# Substitutions in a nanobody against a DUF2524 family protein

The target was a DUF2524 family protein from Bacillaceae.

Target sequence: MPLNHFEHVTEQLAQAKQAVERMQENQTGFAEAQQHVKIAEEALNELIHDPDLNSKTDQKEIQRASDLLRLIVETYQASN

Starting nanobody, numbered sequentially along the chain: DVQLVESGGGLVQAGGSLRLSCAASGFTVRDASMYWGRQAPGKGREWVSFIEDNEGWTAYASSVKGRFTISRDNAKNTLYLQMNNLKPEDTALYYCAKLGGGGYSSEYDSWGQGTQVTVSS

Structure prediction before any mutation:
Amino acid sequence: MPLNHFEHVTEQLAQAKQAVERMQENQTGFAEAQQHVKIAEEALNELIHDPDLNSKTDQKEIQRASDLLRLIVETYQASN
Amino acid sequence: DVQLVESGGGLVQAGGSLRLSCAASGFTVRDASMYWGRQAPGKGREWVSFIEDNEGWTAYASSVKGRFTISRDNAKNTLYLQMNNLKPEDTALYYCAKLGGGGYSSEYDSWGQGTQVTVSS
């Protein structure tokens, strides 16, 4: 099934979270985790900065996604 | 509106334990991503541990992993940090914070005034 844009953002965040979790546990896969983090960041930034996409998305959900991205990025940086 | 009040700090000998509490008002802790940070004298602020809203994902700084545990009690609207096997280098002002959601930086976070933890050798 095709995902709407916000569902795409949440999917990329989940993949980045999983990649960072695996990286921390295994002490490996830093480049893979970095790639997933960048993809998730790009997806969320696209939604936030596109007025049509932003206006169609619950602002509380955008806030939660932004908070999750920040936690993912900080966890990646603390492990690297 | 948002208020965070830390408690549970104090003086403890190395190897001891403390449990910090962060009583929240003006928001529901279940619905917020939150973290504990600390600042030692003459040093910058360091994040310690965080907990994801609703889903409960937690992470820890490498310096405290295995010794500290973050948790929350949604019924009491309170965040906790259980600190075990404390070391002198854990001495710091500990504060809890709620992510502000206004971007990717901490500048929009809400945080309390902190509670002092002092670990003697």

All structures and effects on binding are a prediction model's presumably reasonable estimates, and none was measured.

## Step 1: D109Y

D109Y, in CDR3, made the nanobody less likely to bind, by the model. Neither the starting design nor the variant could be placed reliably on the target, so no contacts explained the difference. The starting design remained the parent.

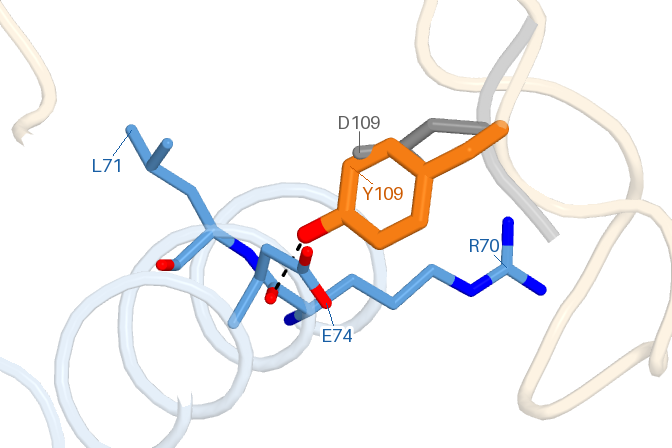
D109Y near target Arg70, Leu71 and Glu74, with the old binder laid onto the new pose (old side chain gray, new orange, target residues blue). Only one of the repeated predictions is pictured each time, with dashes for its possible hydrogen bonds; only those that persist from model to model count as bonds in the text.

## Step 2: D53E

Computed binding went up with D53E in CDR2. The nanobody now took a defined position, with Glu53 lying against target Arg64 and forming a salt bridge to it, although the like charge of target Asp67 was close. The longer side chain may have helped reach Arg64 in this background, but the parent offered no reliable structure for comparison. The variant became the parent.

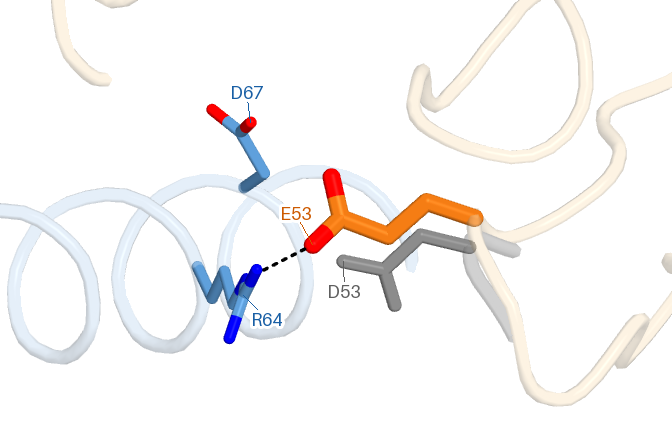
D53E beside target Arg64 and Asp67.

## Step 3: Y104F

Y104F, in CDR3, left predicted affinity about the same. Tyr104 had hydrogen-bonded to target Glu41 and rested on target Leu69, Arg70 and Val73. Phenylalanine gave up Glu41 but kept the rest, suggesting that the hydroxyl added little. A hydrogen bond from binder Lys65 to target Gln24 also disappeared. The parent was retained.

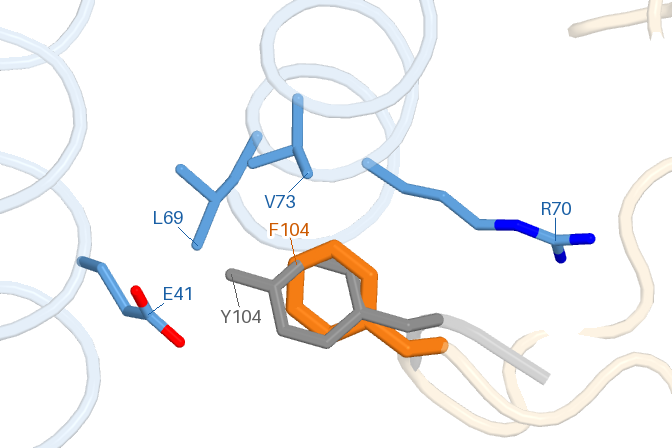
Y104F with target Glu41, Leu69, Arg70 and Val73.

## Step 4: F50M

The CDR2 substitution F50M was expected to enhance affinity. Phe50 had touched target Leu71 and Glu74, whereas Met50 touched only Leu71, and binder Lys65 lost its hydrogen bond to target Gln24. A flexible nonpolar chain may fit here more easily than a rigid ring, but the contacts alone did not explain the gain. Met50 was carried forward.

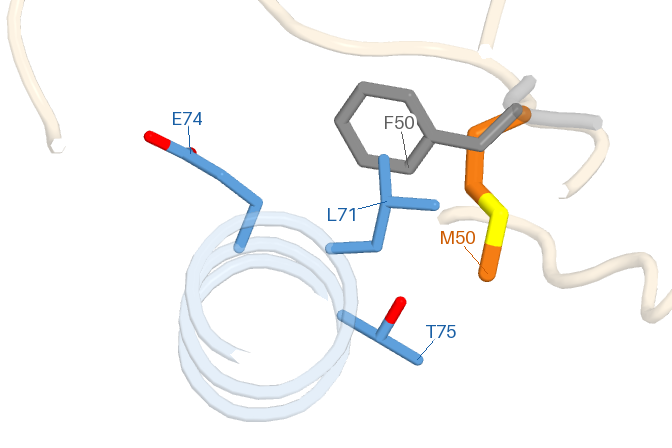
F50M near target Leu71, Glu74 and Thr75.

## Step 5: S106E

With S106E in CDR3, computed binding was essentially unchanged. Ser106 had only grazed target Arg70, and the glutamate came near the like charge of target Glu74 without forming a salt bridge. The position appeared peripheral, and the substitution was not kept.

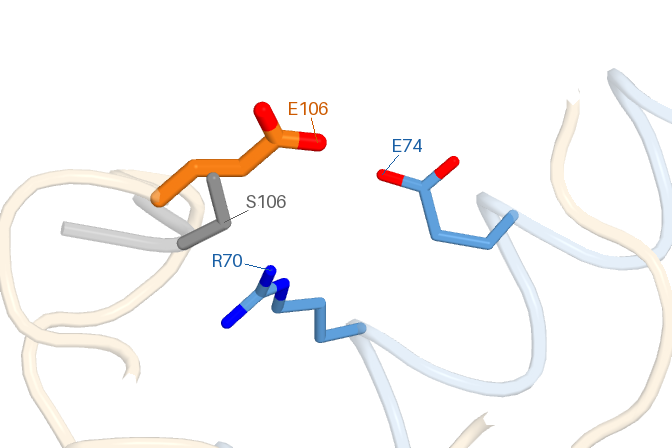
S106E with target Arg70 and Glu74.

## Step 6: W57Q

Computed binding fell sharply with W57Q in CDR2. Trp57 had lain against target Lys17, Glu21, Leu68, Leu71 and Ile72 and hydrogen-bonded to Glu21. The variant had no reliable placement, possibly because a smaller, polar amide covers this partly hydrophobic patch poorly. The parent kept Trp57.

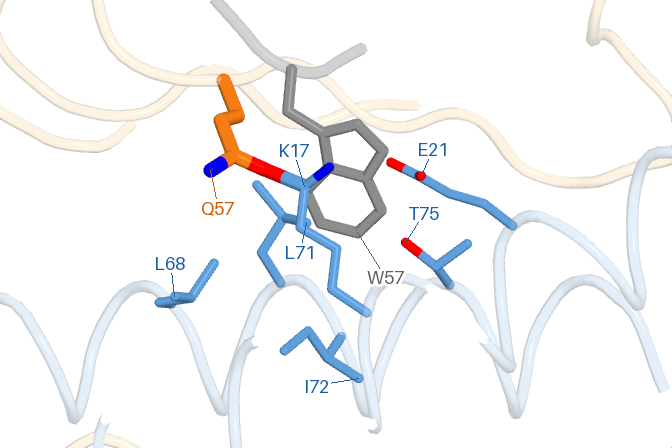
W57Q among target Lys17, Glu21, Leu68, Leu71, Ile72 and Thr75.

## Step 7: Y35E/W57S/D109W

Y35E/W57S/D109W, spanning all three CDRs, made the nanobody far less likely to bind, by the model. In the parent, Tyr35 had brushed target Arg70, Asp109 had formed a salt bridge with it, and Trp57 had covered the patch around target Leu68. The variant could not be positioned with confidence and was dropped. Losing the ring at 57 or the charge at 109 may have mattered, but the effects could not be separated.

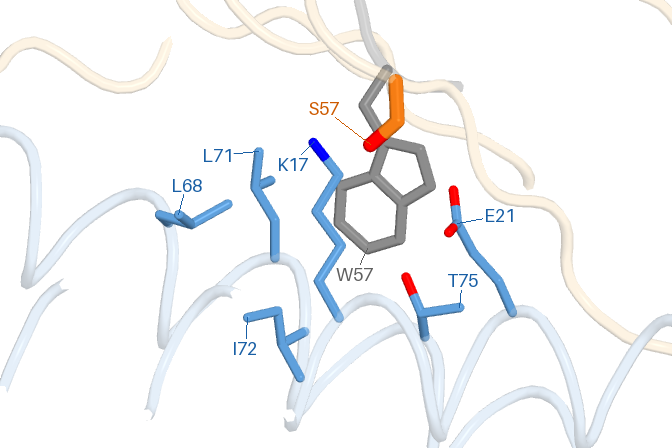
W57S, with the variant laid onto the parent's pose, near target Lys17, Glu21, Leu68, Leu71 and Ile72.

## Step 8: W57Q/A59K/S106T

A large reduction in affinity was expected from W57Q/A59K/S106T, in CDR2 and CDR3. Besides replacing Trp57, it put a long, charged chain where Ala59 had met target Thr75 and altered the peripheral Ser106. No dependable complex emerged. W57Q alone had already caused a large drop, so the other two substitutions could not be judged. None was kept.

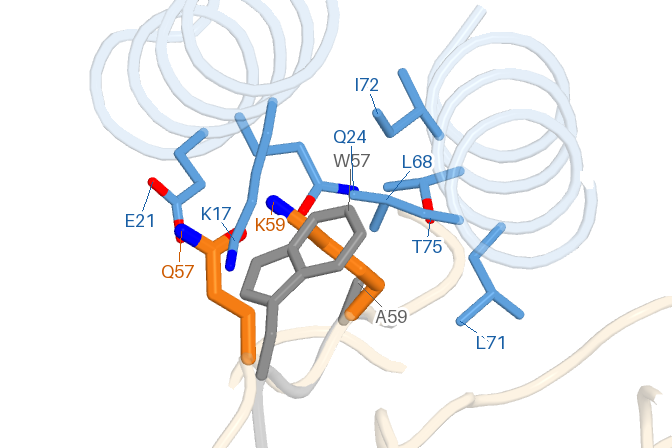
W57Q and A59K, laid onto the parent's pose, with target residues including Lys17, Glu21, Gln24, Leu71 and Thr75.

## Step 9: W57Y

W57Y sent computed binding far down. Although tyrosine is aromatic, the variant had no trustworthy placement, so a ring alone was not enough in this parent. Its different shape or its hydroxyl may have suited the surface around target Leu68, Leu71 and Ile72 poorly. The parent was unchanged.

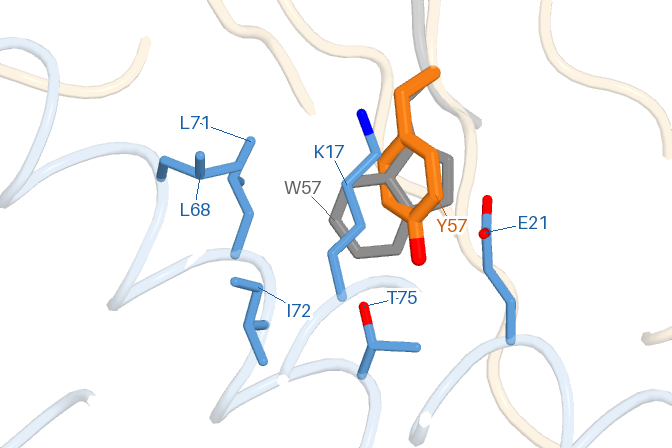
W57Y, laid onto the parent's pose, near target Lys17, Glu21, Leu68, Leu71 and Ile72.

## Step 10: G101H

By the model, G101H in CDR3 left the nanobody about as likely to bind. Gly101 had made only slight contact with target Gln63 and Asp67, while histidine rested against Gln63 and hydrogen-bonded to it. That bond may have been offset by the cost of removing water from polar groups. Gly101 stayed.

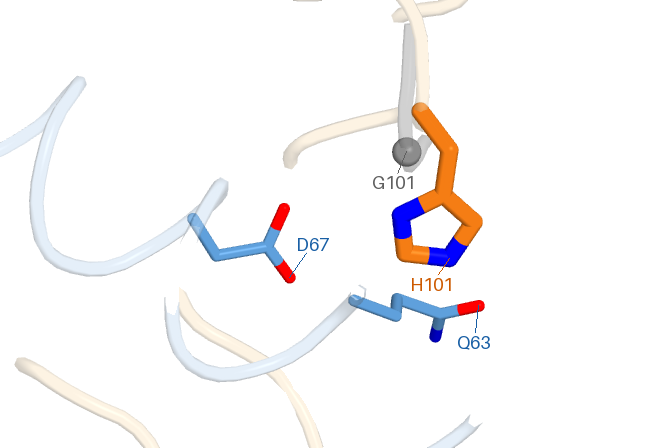
G101H beside target Gln63 and Asp67.

## Step 11: E52F

E52F, in CDR2, raised computed binding. Glu52 had formed a salt bridge with target Lys17 and touched target Leu71. Phe52 lost the bridge but lay across target Arg64, Asp67, Leu68 and Leu71, suggesting that nonpolar packing was worth more here than the charge pair. Binder Lys65 regained its hydrogen bond to target Gln24, while binder Trp57 stopped packing against target Glu21. This variant became the parent.

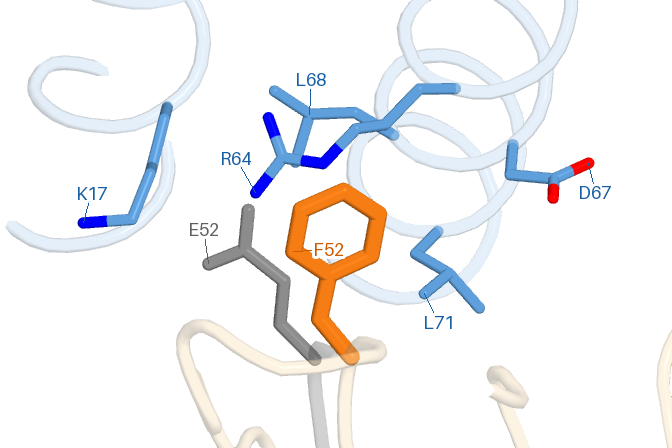
E52F with target Lys17, Arg64, Asp67, Leu68 and Leu71.

## Step 12: L99P

The CDR3 substitution L99P was expected to reduce affinity. Leu99 had reached target Asp67, Arg70 and Leu71, but proline reached only Asp67. Binder Phe52 and Trp57 also lost contact with Leu71, and Trp57 lost its hydrogen bond to target Glu21. New contacts from binder Ser33, Met50 and Ala59 evidently did not compensate. Proline's short reach and constrained backbone may both have contributed, and Leu99 was retained.

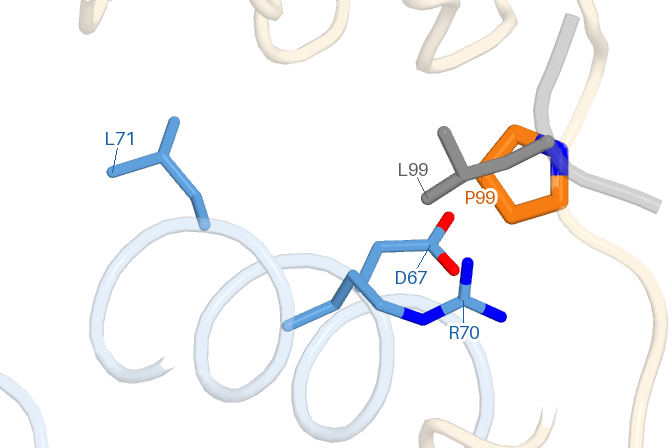
L99P near target Asp67, Arg70 and Leu71.

## Step 13: F52V/W57F/Y104L

F52V/W57F/Y104L, in CDR2 and CDR3, made the nanobody far more likely to bind, by the model. Each side chain became smaller and touched less of the target. Val52 kept target Asp67 and Leu71, and Phe57 kept only target Lys17. Leu104 lost target Glu41 but stayed on Leu69, Arg70 and Val73.

Elsewhere, binder Ser33 gained packing and a hydrogen bond with target Asp67, binder Met50 reached target Arg70, and binder Leu99 left target Leu71. Reduced bulk may have let the nanobody settle better against this helix, although no single substitution could be credited. All three were carried forward.

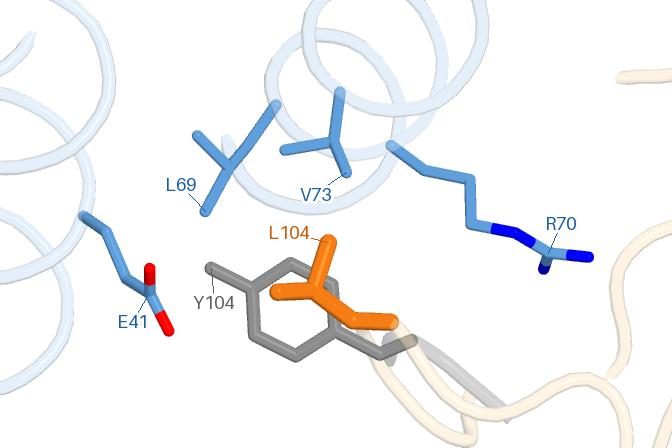
Y104L with target Glu41, Leu69, Arg70 and Val73.

## Step 14: V52F/E53D/L104Y

Computed binding dropped steeply with V52F/E53D/L104Y. It restored rings where Val52 and Leu104 had fitted against the target helix and shortened the acid paired with target Arg64. The model found no convincing arrangement for the complex. Crowding was a possible cause, but this step did not isolate it, and the parent stood.

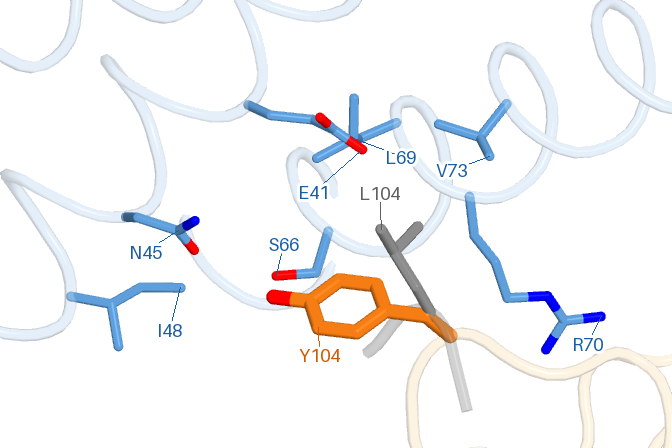
L104Y with target residues including Glu41, Ser66, Leu69, Arg70 and Val73.

## Step 15: A59I

A59I, in CDR2, was expected to reduce affinity greatly. Ala59 had sat against target Leu71 and Thr75, and with isoleucine the nanobody no longer had a reliable position. The space probably accommodated a methyl group but not a larger, branched chain. Ala59 was kept.

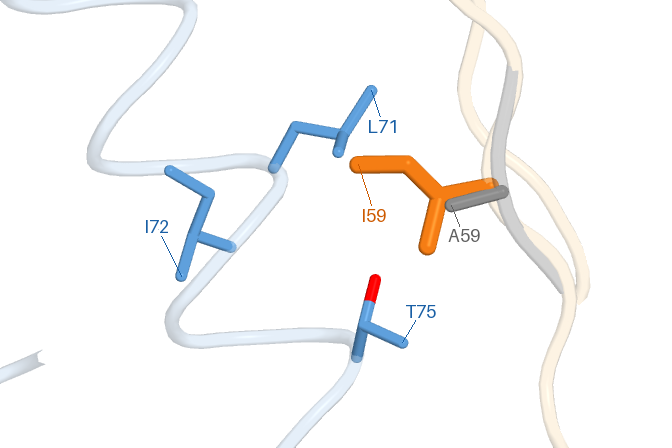
A59I, laid onto the parent's pose, near target Leu71, Ile72 and Thr75.

## Step 16: E53D

E53D alone made little difference to computed binding. Asp53 still lay against target Arg64 and near target Asp67, but the salt bridge was gone. That bridge thus seemed dispensable in this parent, despite the gain in step 2. The drop in step 14 probably depended on V52F, L104Y or both. Glu53 remained.

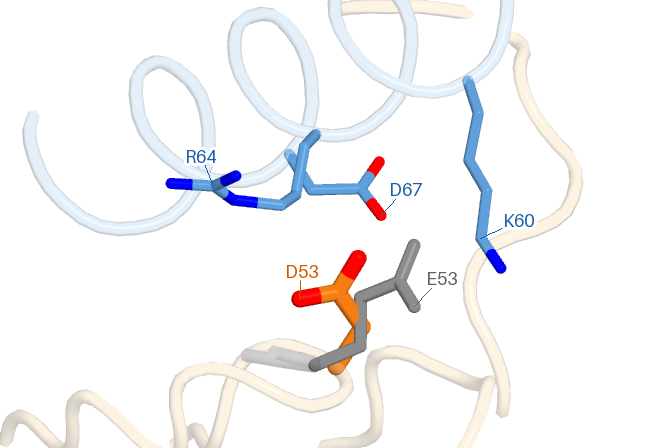
E53D beside target Lys60, Arg64 and Asp67.

## Step 17: D109I

By the model, binding was far less likely after D109I in CDR3. Isoleucine touched target Arg70 but could not replace the salt bridge made by Asp109. The nanobody shifted, losing the Glu53 bridge to target Arg64, the backbone hydrogen bond from Ser62 to target Ala78, and the Leu104 contact with target Leu69. The charge pair therefore appeared to hold the wider interface in place. The substitution was rejected.

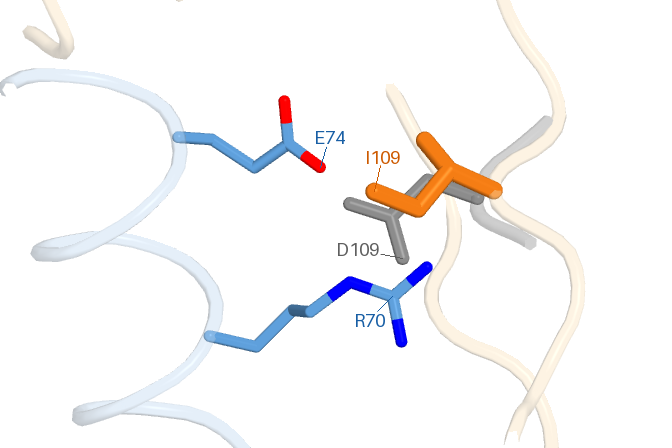
D109I near target Arg70 and Glu74, with the old binder laid onto the new pose.

## F50M/E52V/D53E/W57F/Y104L

The best design was the one from step 13, with five substitutions relative to the start. It had a confidently predicted interface and, by the model, was far more likely to bind than the starting nanobody.

Final sequence: DVQLVESGGGLVQAGGSLRLSCAASGFTVRDASMYWGRQAPGKGREWVSMIVENEGFTAYASSVKGRFTISRDNAKNTLYLQMNNLKPEDTALYYCAKLGGGGLSSEYDSWGQGTQVTVSS

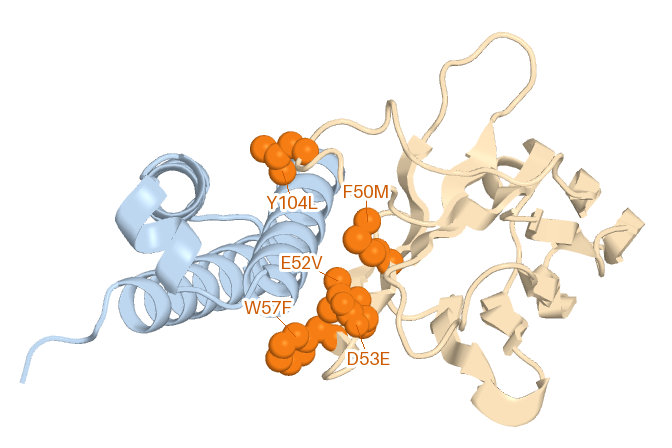
The final complex, with the target pale blue, the binder pale orange and side chains that differ from the start as orange spheres.

## What the predictions favored

The predictions favored compact nonpolar side chains against the target helix around Asp67, Arg70 and Leu71, supported by specific polar contacts. On the binder, this meant methionine at 50, leucine at 99, alanine at 59, and the combination of Val52, Phe57 and Leu104. Aspartate at 109, paired with target Arg70, was the best-supported charge interaction, while either acid at 53 served near target Arg64 in the final background. Binder Ser33 and Asn54 and framework residues Trp47, Tyr60, Ser62 and Lys65 also met the target but were never varied.

The model disfavored replacing binder Asp109 with an uncharged residue, enlarging Ala59, placing proline at 99, and restoring rings at 52 and 104 together. Glutamine or tyrosine in place of Trp57 also sharply lowered predicted affinity. Adding a hydrogen bond at 101 or a negative charge at 106 brought no computed benefit.